# Nanobody mutations against a DUF3630 domain-containing protein

The target was a DUF3630 domain-containing protein from Alteromonadaceae.

Target sequence: MQQLTTQSLTEALSLSDNGQLMINLPLPATPLAFTRLCEGLGKVFDQPPTELEWGADRAQARYLLPDMDLLLQAEWLCEAMWLTPSGYTQDYQNATEALQALLCRVANE

Starting nanobody, numbered sequentially along its chain: EVQLVESGGGLVQPGGSLRLSCTASGMDIGIYTMGWYRQAPGNQRELAATIFSDGDTDYADSVKGRFTISRDKNTVYLQMNSLKPEDTAVYYCHLLPLYRGGPGGGYWGQGTQVTVSS

This is the structural model for those sequences.
Amino acid sequence: MQQLTTQSLTEALSLSDNGQLMINLPLPATPLAFTRLCEGLGKVFDQPPTELEWGADRAQARYLLPDMDLLLQAEWLCEAMWLTPSGYTQDYQNATEALQALLCRVANE
Amino acid sequence: EVQLVESGGGLVQPGGSLRLSCTASGMDIGIYTMGWYRQAPGNQRELAATIFSDGDTDYADSVKGRFTISRDKNTVYLQMNSLKPEDTAVYYCHLLPLYRGGPGGGYWGQGTQVTVSS
């Protein structure tokens, strides 16, 4: 398994045409691996996850950021992990703008 | 059922110190991420300090160098030094376990009030 550093995690993030922030990493094979990934991303965001859920073919985490309520979703059938805001401050016109701001912020670190 | 009980809050003058405690029952906390969050009236709850499952710690910029999070057995502590009026808030303890297939979420305490005023 690749080392989960702040730099490698930040480099794995990219904004898709669908307006979602993709996490370009292999899906975690175990609940512990999922927990470690979410904690590592918490260090990238400067906010630990506040909720973690592991299921048979899906997993989820939640981050309470100052400017948005962020959900991490993993789906094994889609072989994908991504981030999407479930809510954001009125300073953003849409979810894509919120995610762009997040990406810019974490790349500056 | 997991319960988190905060204590140690109170009224203190600027420059003073307080030590918050959060004791967990119903779960061994030694391997979980825990944190202290705070909420002032009219504001969103914000992170002050985190102790991760691997033992790493992290702090909000506004408290770095003044607050120290630590853990011993089933109690997590927040040592708050050089307190400022802007530290006034209700402080909440948070525990992050992994839930399997159910309602998501960590556990939150009921909070302890910290008031910094001259």

All structures and binding effects here are model predictions, and experiments might show something different.

## CDR1 and the acidic side of CDR2

In the first design, the nanobody mutant I29F, predicted binding was preserved. Neither side chain at this CDR1 position held a steady contact with the target, although the pose shifted. Binder I31 and Y37 picked up target P31 and P48, respectively, binder L47 moved from target Q47 and P48 to K43, and binder T50 left target P48. With no net benefit, the starting sequence remained the template, the best design so far and the base for the next mutation.

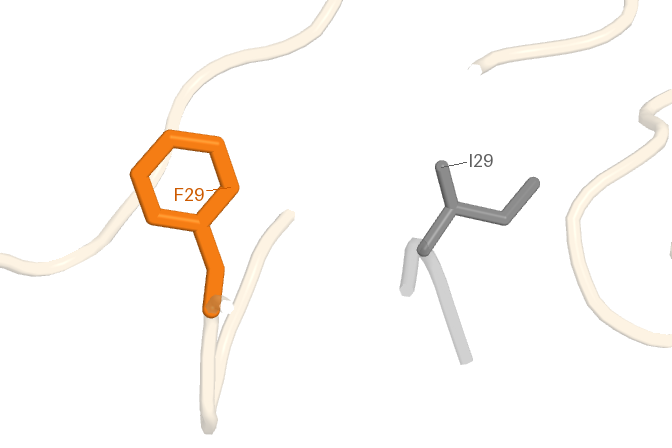
I29F, with the old binder laid onto the new pose and no target residue near enough to draw; close-ups show old side chains in gray, new ones in orange and target residues in blue. The close-ups each come from a single predicted structure, whose polar contacts are dashed; a bond that most other predictions lack is treated as absent in the text.

For D54N, the model returned severely impaired binding. In the template, this CDR2 aspartate formed a salt bridge with K43 on a target helix, whereas the mutant could not be placed reliably. Asparagine has nearly the same shape but no charge, so the charge was probably what mattered.

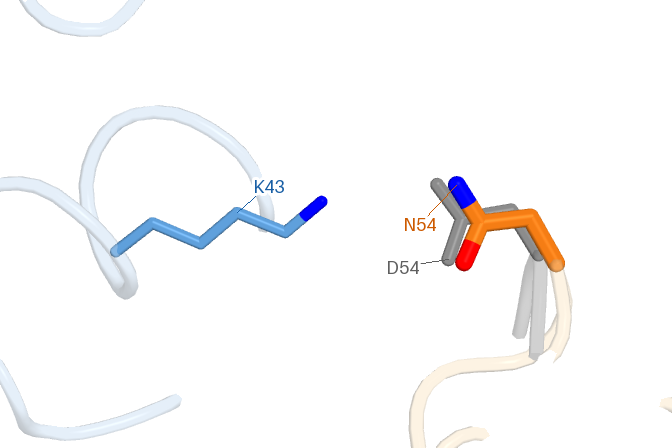
D54N overlaid on the template's pose, with target K43.

Grafting T33S and R100A onto the template greatly loosened its predicted grip, leaving no dependable pose. Binder T33, in CDR1, had hydrogen-bonded to target E39, while R100, in CDR3, had no stable partner. Serine retains a hydroxyl but lacks the methyl that helps orient it. That may have contributed, but the two mutations could not be judged separately.

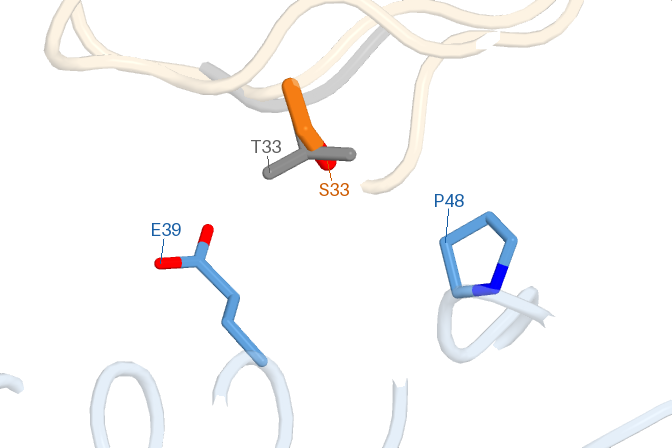
T33S overlaid on the template's pose, with target E39 and P48.

The D56S mutant showed sharply diminished binding in the prediction. Binder D56 was the second CDR2 aspartate paired with target K43, and with a short, neutral serine there, no convincing complex emerged. The lysine seemed to need both carboxylates.

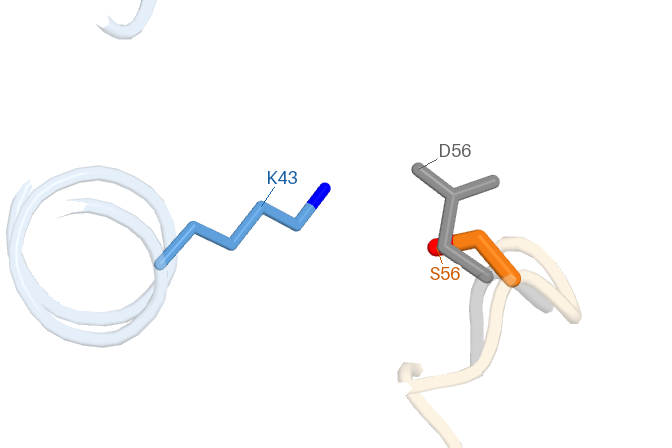
D56S overlaid on the template's pose, with target K43.

## CDR3 along the target strand

With G105F, the model reported heavily impaired binding. This CDR3 glycine only grazed target T50 and E51, and the phenylalanine version had no trustworthy pose. The neighboring binder G106 made a backbone hydrogen bond with target T50, so a large ring may have crowded a stretch that had to lie close to the strand.

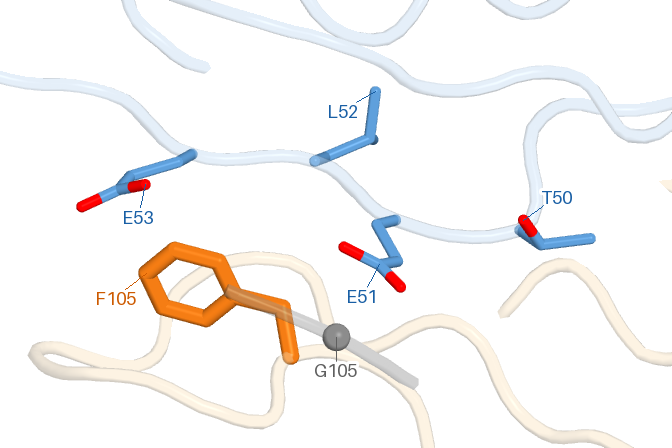
G105F overlaid on the template's pose, with target T50, E51, L52 and E53.

Putting P97I into CDR3 improved the predicted grip, and this design became the template. Both proline and isoleucine merely brushed target L52, so direct contacts did not explain the gain. Removing proline frees the backbone and restores an amide hydrogen, and isoleucine favors extended conformations, which may have helped the loop settle along the strand.

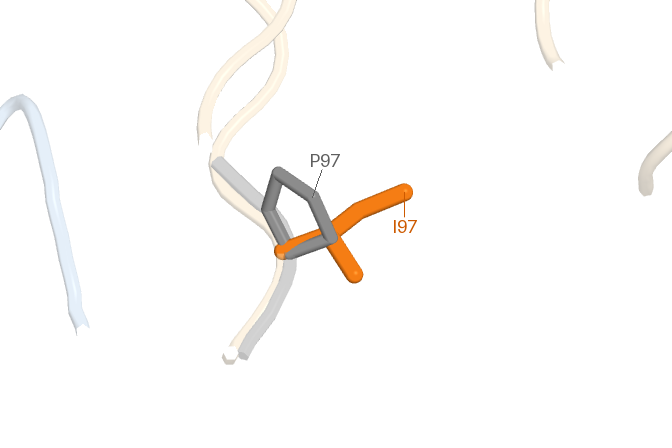
P97I, with no target residue near enough to draw.

## The CDR2 ring and the CDR3 side chains

In the F52L mutant, predicted binding was greatly diminished. The phenylalanine in CDR2 had rested against target E39, G42, K43 and P48, where a helix gives way to a loop. Leucine made only glancing contact with K43 and P48, and binder D56 stopped packing against K43. A smaller, branched side chain apparently could not cover the surface that the flat ring had.

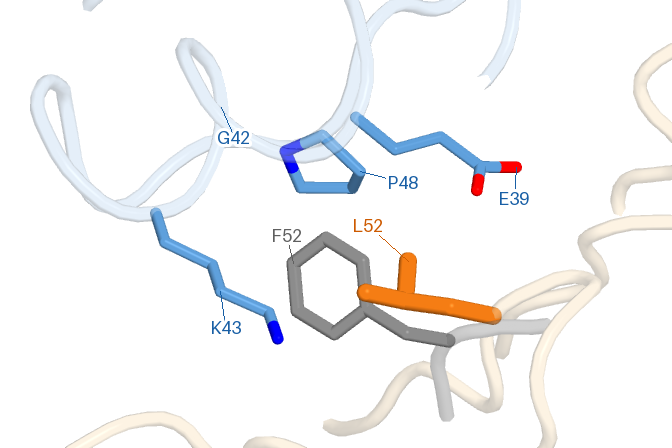
F52L with target E39, G42, K43 and P48.

The model gave L96N badly impaired binding, with no reliable placement. Binder L96, in CDR3, had lain across target P49, T50, E51 and L52. Asparagine is shorter and polar, and probably made a poor substitute for a hydrocarbon side chain shielded against the strand.

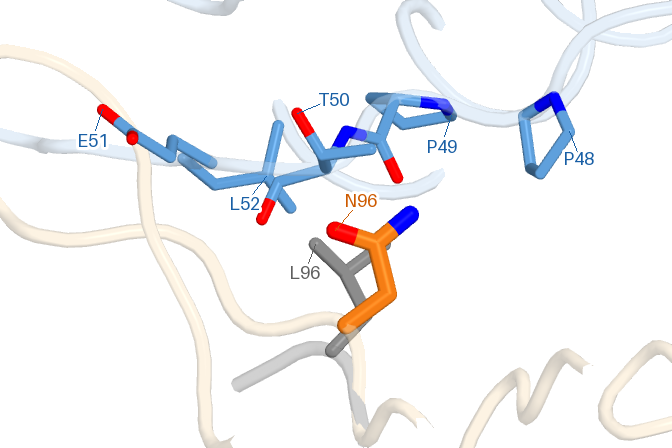
L96N overlaid on the template's pose, with target P48, P49, T50, E51 and L52.

Introducing R100L loosened the modelled grip drastically. In this template, binder R100 leaned on target P31, but the leucine variant found no credible pose. Leucine would ordinarily suit a proline surface, so that contact did not account for the loss.

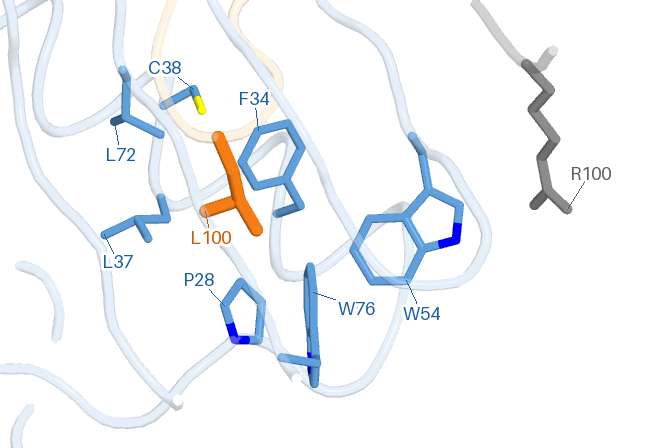
R100L overlaid on the template's pose, with target P28, F34, L37, C38, W54, L72 and W76.

The double mutant R100I and G102E had diminished predicted binding. Binder position 100 traded its packing on target P31 for a faint contact with W54, while position 102 skimmed target E53 both before and after. A new glutamate near E53 might have been repelled, or the loop might have missed its flexible glycine, but neither mutation could be singled out.

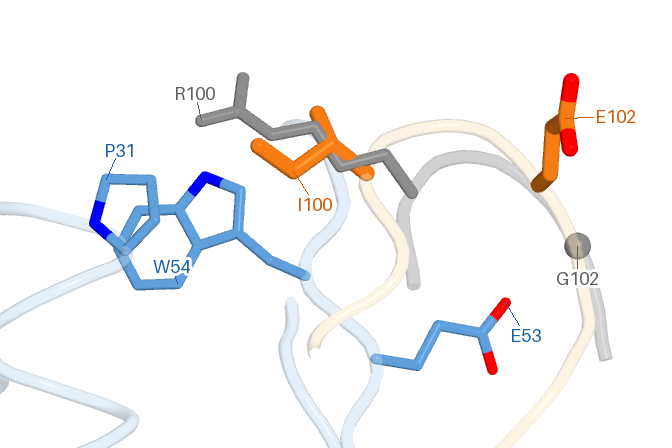
R100I and G102E with target P31, E53 and W54.

For F52Y together with R100I, the model predicted improved binding, and both were carried into the new template. Binder Y52 kept the ring's packing on target E39, K43 and P48 and added hydrogen bonds to the backbone of G42 and K43. Carbonyls near the end of a helix often lack partners, which would suit a tyrosine hydroxyl. Binder I100, meanwhile, sat against both target P31 and W54. This design alone could not apportion the credit.

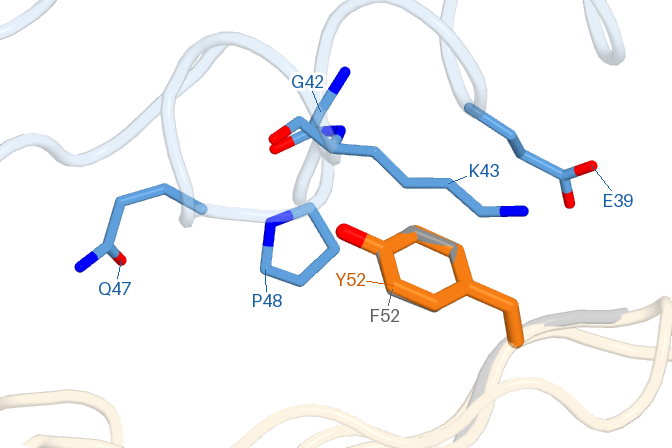
F52Y with target E39, G42, K43, Q47 and P48.

## Around target E39 and K43

Making the reversion Y52F, with I100 still in place, greatly weakened the predicted grip. Phenylalanine still packed against target K43 and P48 but lost E39 and both backbone hydrogen bonds, and a new contact between binder L98 and target F34 did not compensate. This isolated the hydroxyl and suggested that tyrosine had driven the previous gain.

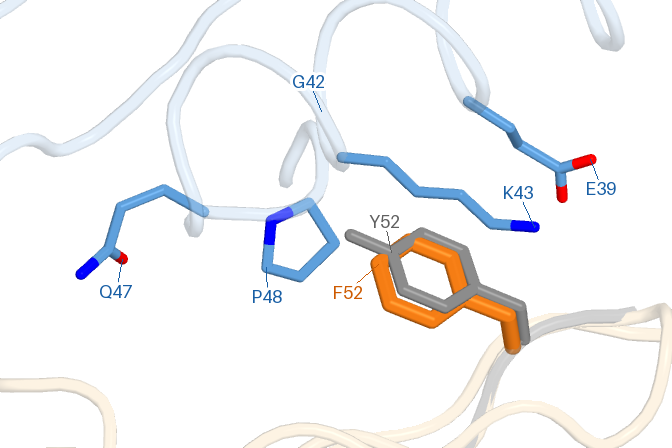
Y52F with target E39, G42, K43, Q47 and P48.

Predicted binding of the T33V mutant was much diminished. Valine has threonine's shape and still touched target E39, but could not hydrogen-bond to it. Binder Y52 also lost its bonds to the target G42 and K43 backbone, although binder L98 gained a contact with target E53. The threonine hydroxyl thus seemed to help position the neighboring CDR2 as well.

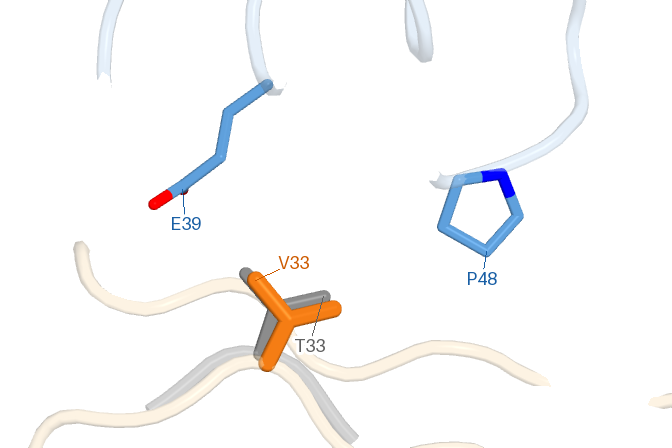
T33V with target E39 and P48.

The model's result for D58E was impaired binding. Binder D58, on the flank of CDR2, already lay close to the like charge of target D46. The longer glutamate packed against target K43 and D46 without escaping that charge, so the extra contact probably came at the price of repulsion.

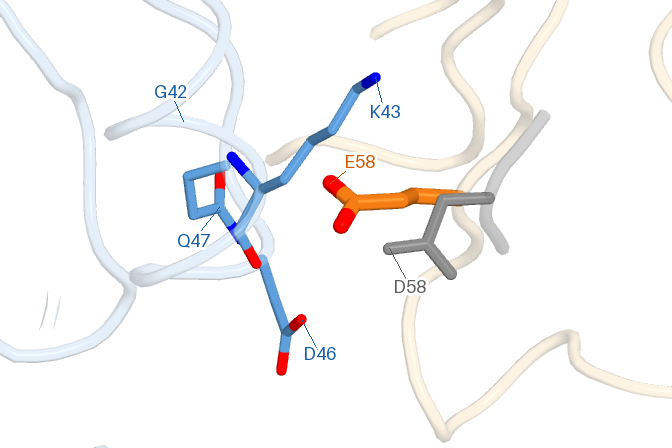
D58E with target G42, K43, D46 and Q47.

Placing Y52L on the template loosened its computed grip severely, and no dependable pose remained. Leucine offered neither the ring that covered target E39, K43 and P48 nor the hydroxyl that reached the backbone. Of the three residues tried at binder position 52, it appeared the least suitable.

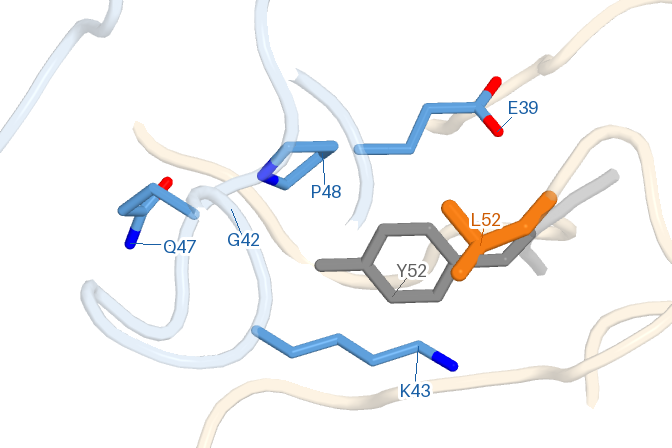
Y52L with target E39, G42, K43, Q47 and P48.

## Backbone pairing and the lysine salt bridges

In the G104P mutant, modelled binding was strongly diminished. The backbone of this CDR3 glycine had hydrogen-bonded to target E53, whereas proline, which has no amide hydrogen, only packed against E51 and E53. Binder L98 gained contact with E53, and the backbone bond to target L52 passed from binder Y99 to G105. The rigid ring probably distorted the loop's pairing with the strand.

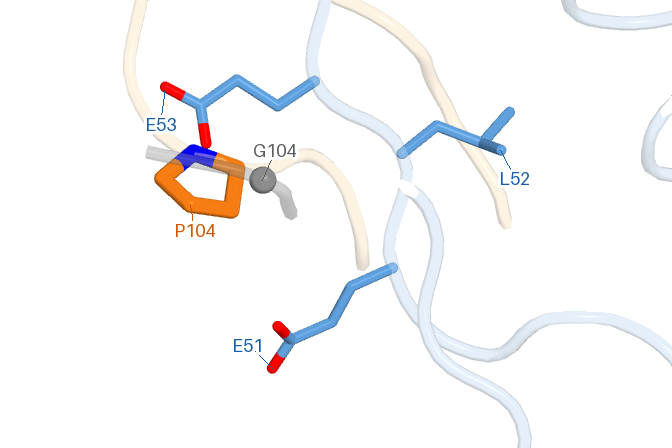
G104P with target E51, L52 and E53.

The prediction for D56N was severely impaired binding, without a reliable pose. Binder D56 had both packed against target K43 and formed a salt bridge with it. Since even the similarly sized asparagine fared as poorly as serine had, the missing negative charge was the likeliest cause.

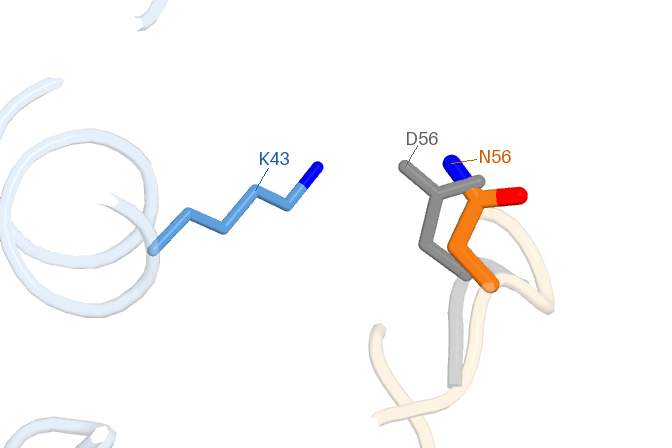
D56N overlaid on the template's pose, with target K43.

Adding Y99R in CDR3 tightened the predicted grip, and this design took over as the template. Arginine kept the same backbone hydrogen bonds to target L52 and W54 that tyrosine had made. Binder G105 gained a backbone bond to target L52, while I100 came away from W54. A positive charge might suit a strand bearing E51 and E53, but no salt bridge appeared, so better backbone pairing was an equally plausible explanation.

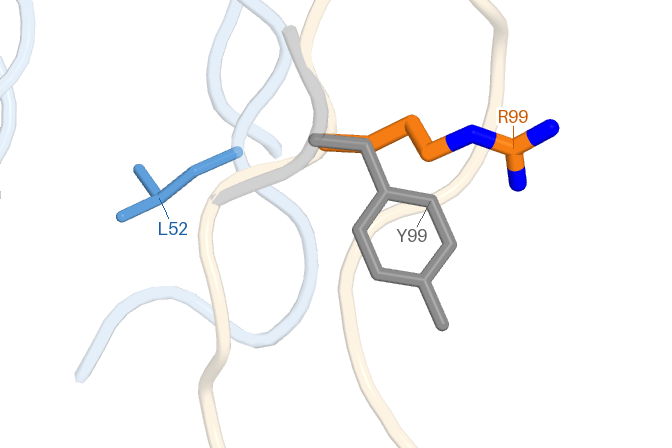
Y99R with target L52.

The L98V mutant preserved predicted binding, and the template kept its leucine. That CDR3 side chain touched target P31, L52 and W54, and the shorter valine exchanged P31 for E53. Binder I100 gained contacts with target P31 and W54, while binder L96 lost target E51 and G105 lost its bond to target L52. These gains and losses seemed to cancel.

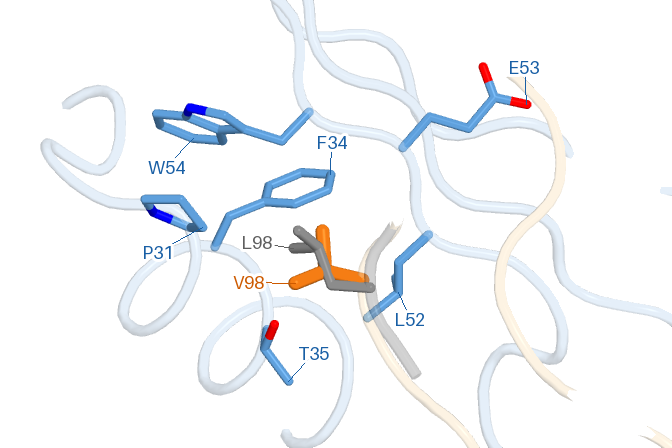
L98V with target P31, F34, T35, L52, E53 and W54.

## What the target wants from a binder

The best design overall carried F52Y, P97I, Y99R and R100I. It had a confidently modelled interface and was predicted to bind far better than the starting nanobody.

Final sequence: EVQLVESGGGLVQPGGSLRLSCTASGMDIGIYTMGWYRQAPGNQRELAATIYSDGDTDYADSVKGRFTISRDKNTVYLQMNSLKPEDTAVYYCHLLILRIGGPGGGYWGQGTQVTVSS

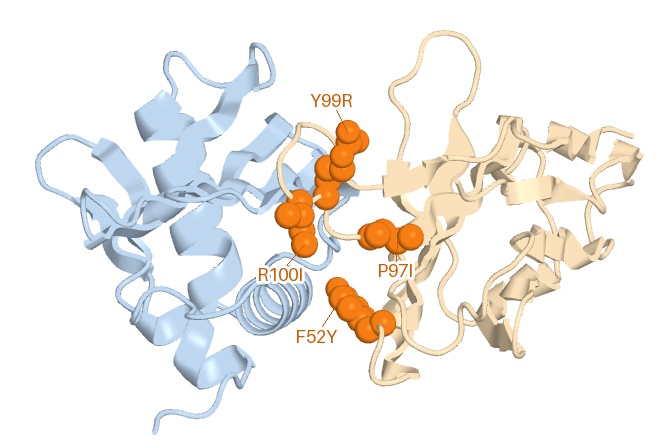
The whole final complex, with the target in pale blue, the binder in pale orange and side chains that differ from the start as orange spheres.

At the target helix, the predictions favored precise polar partners: binder T33 with its hydroxyl on target E39, binder D54 and D56 both charged against target K43, and binder Y52 supplying a ring for packing and a hydroxyl for the G42 and K43 backbone. They argued against neutralizing either aspartate, removing the hydroxyl at 33 or 52, or lengthening the acid at 58 near target D46.

Along the target strand from T50 to W54, they favored a CDR3 that paired through its backbone, supported by hydrophobic L96 and by either leucine or valine at 98. Isoleucine was preferred to proline at 97 and arginine to tyrosine at 99, while I100 was carried along without a demonstrated benefit of its own. The changes to avoid in this loop were a small polar residue at 96, leucine at 100, and rigidity or bulk in place of G104 and G105.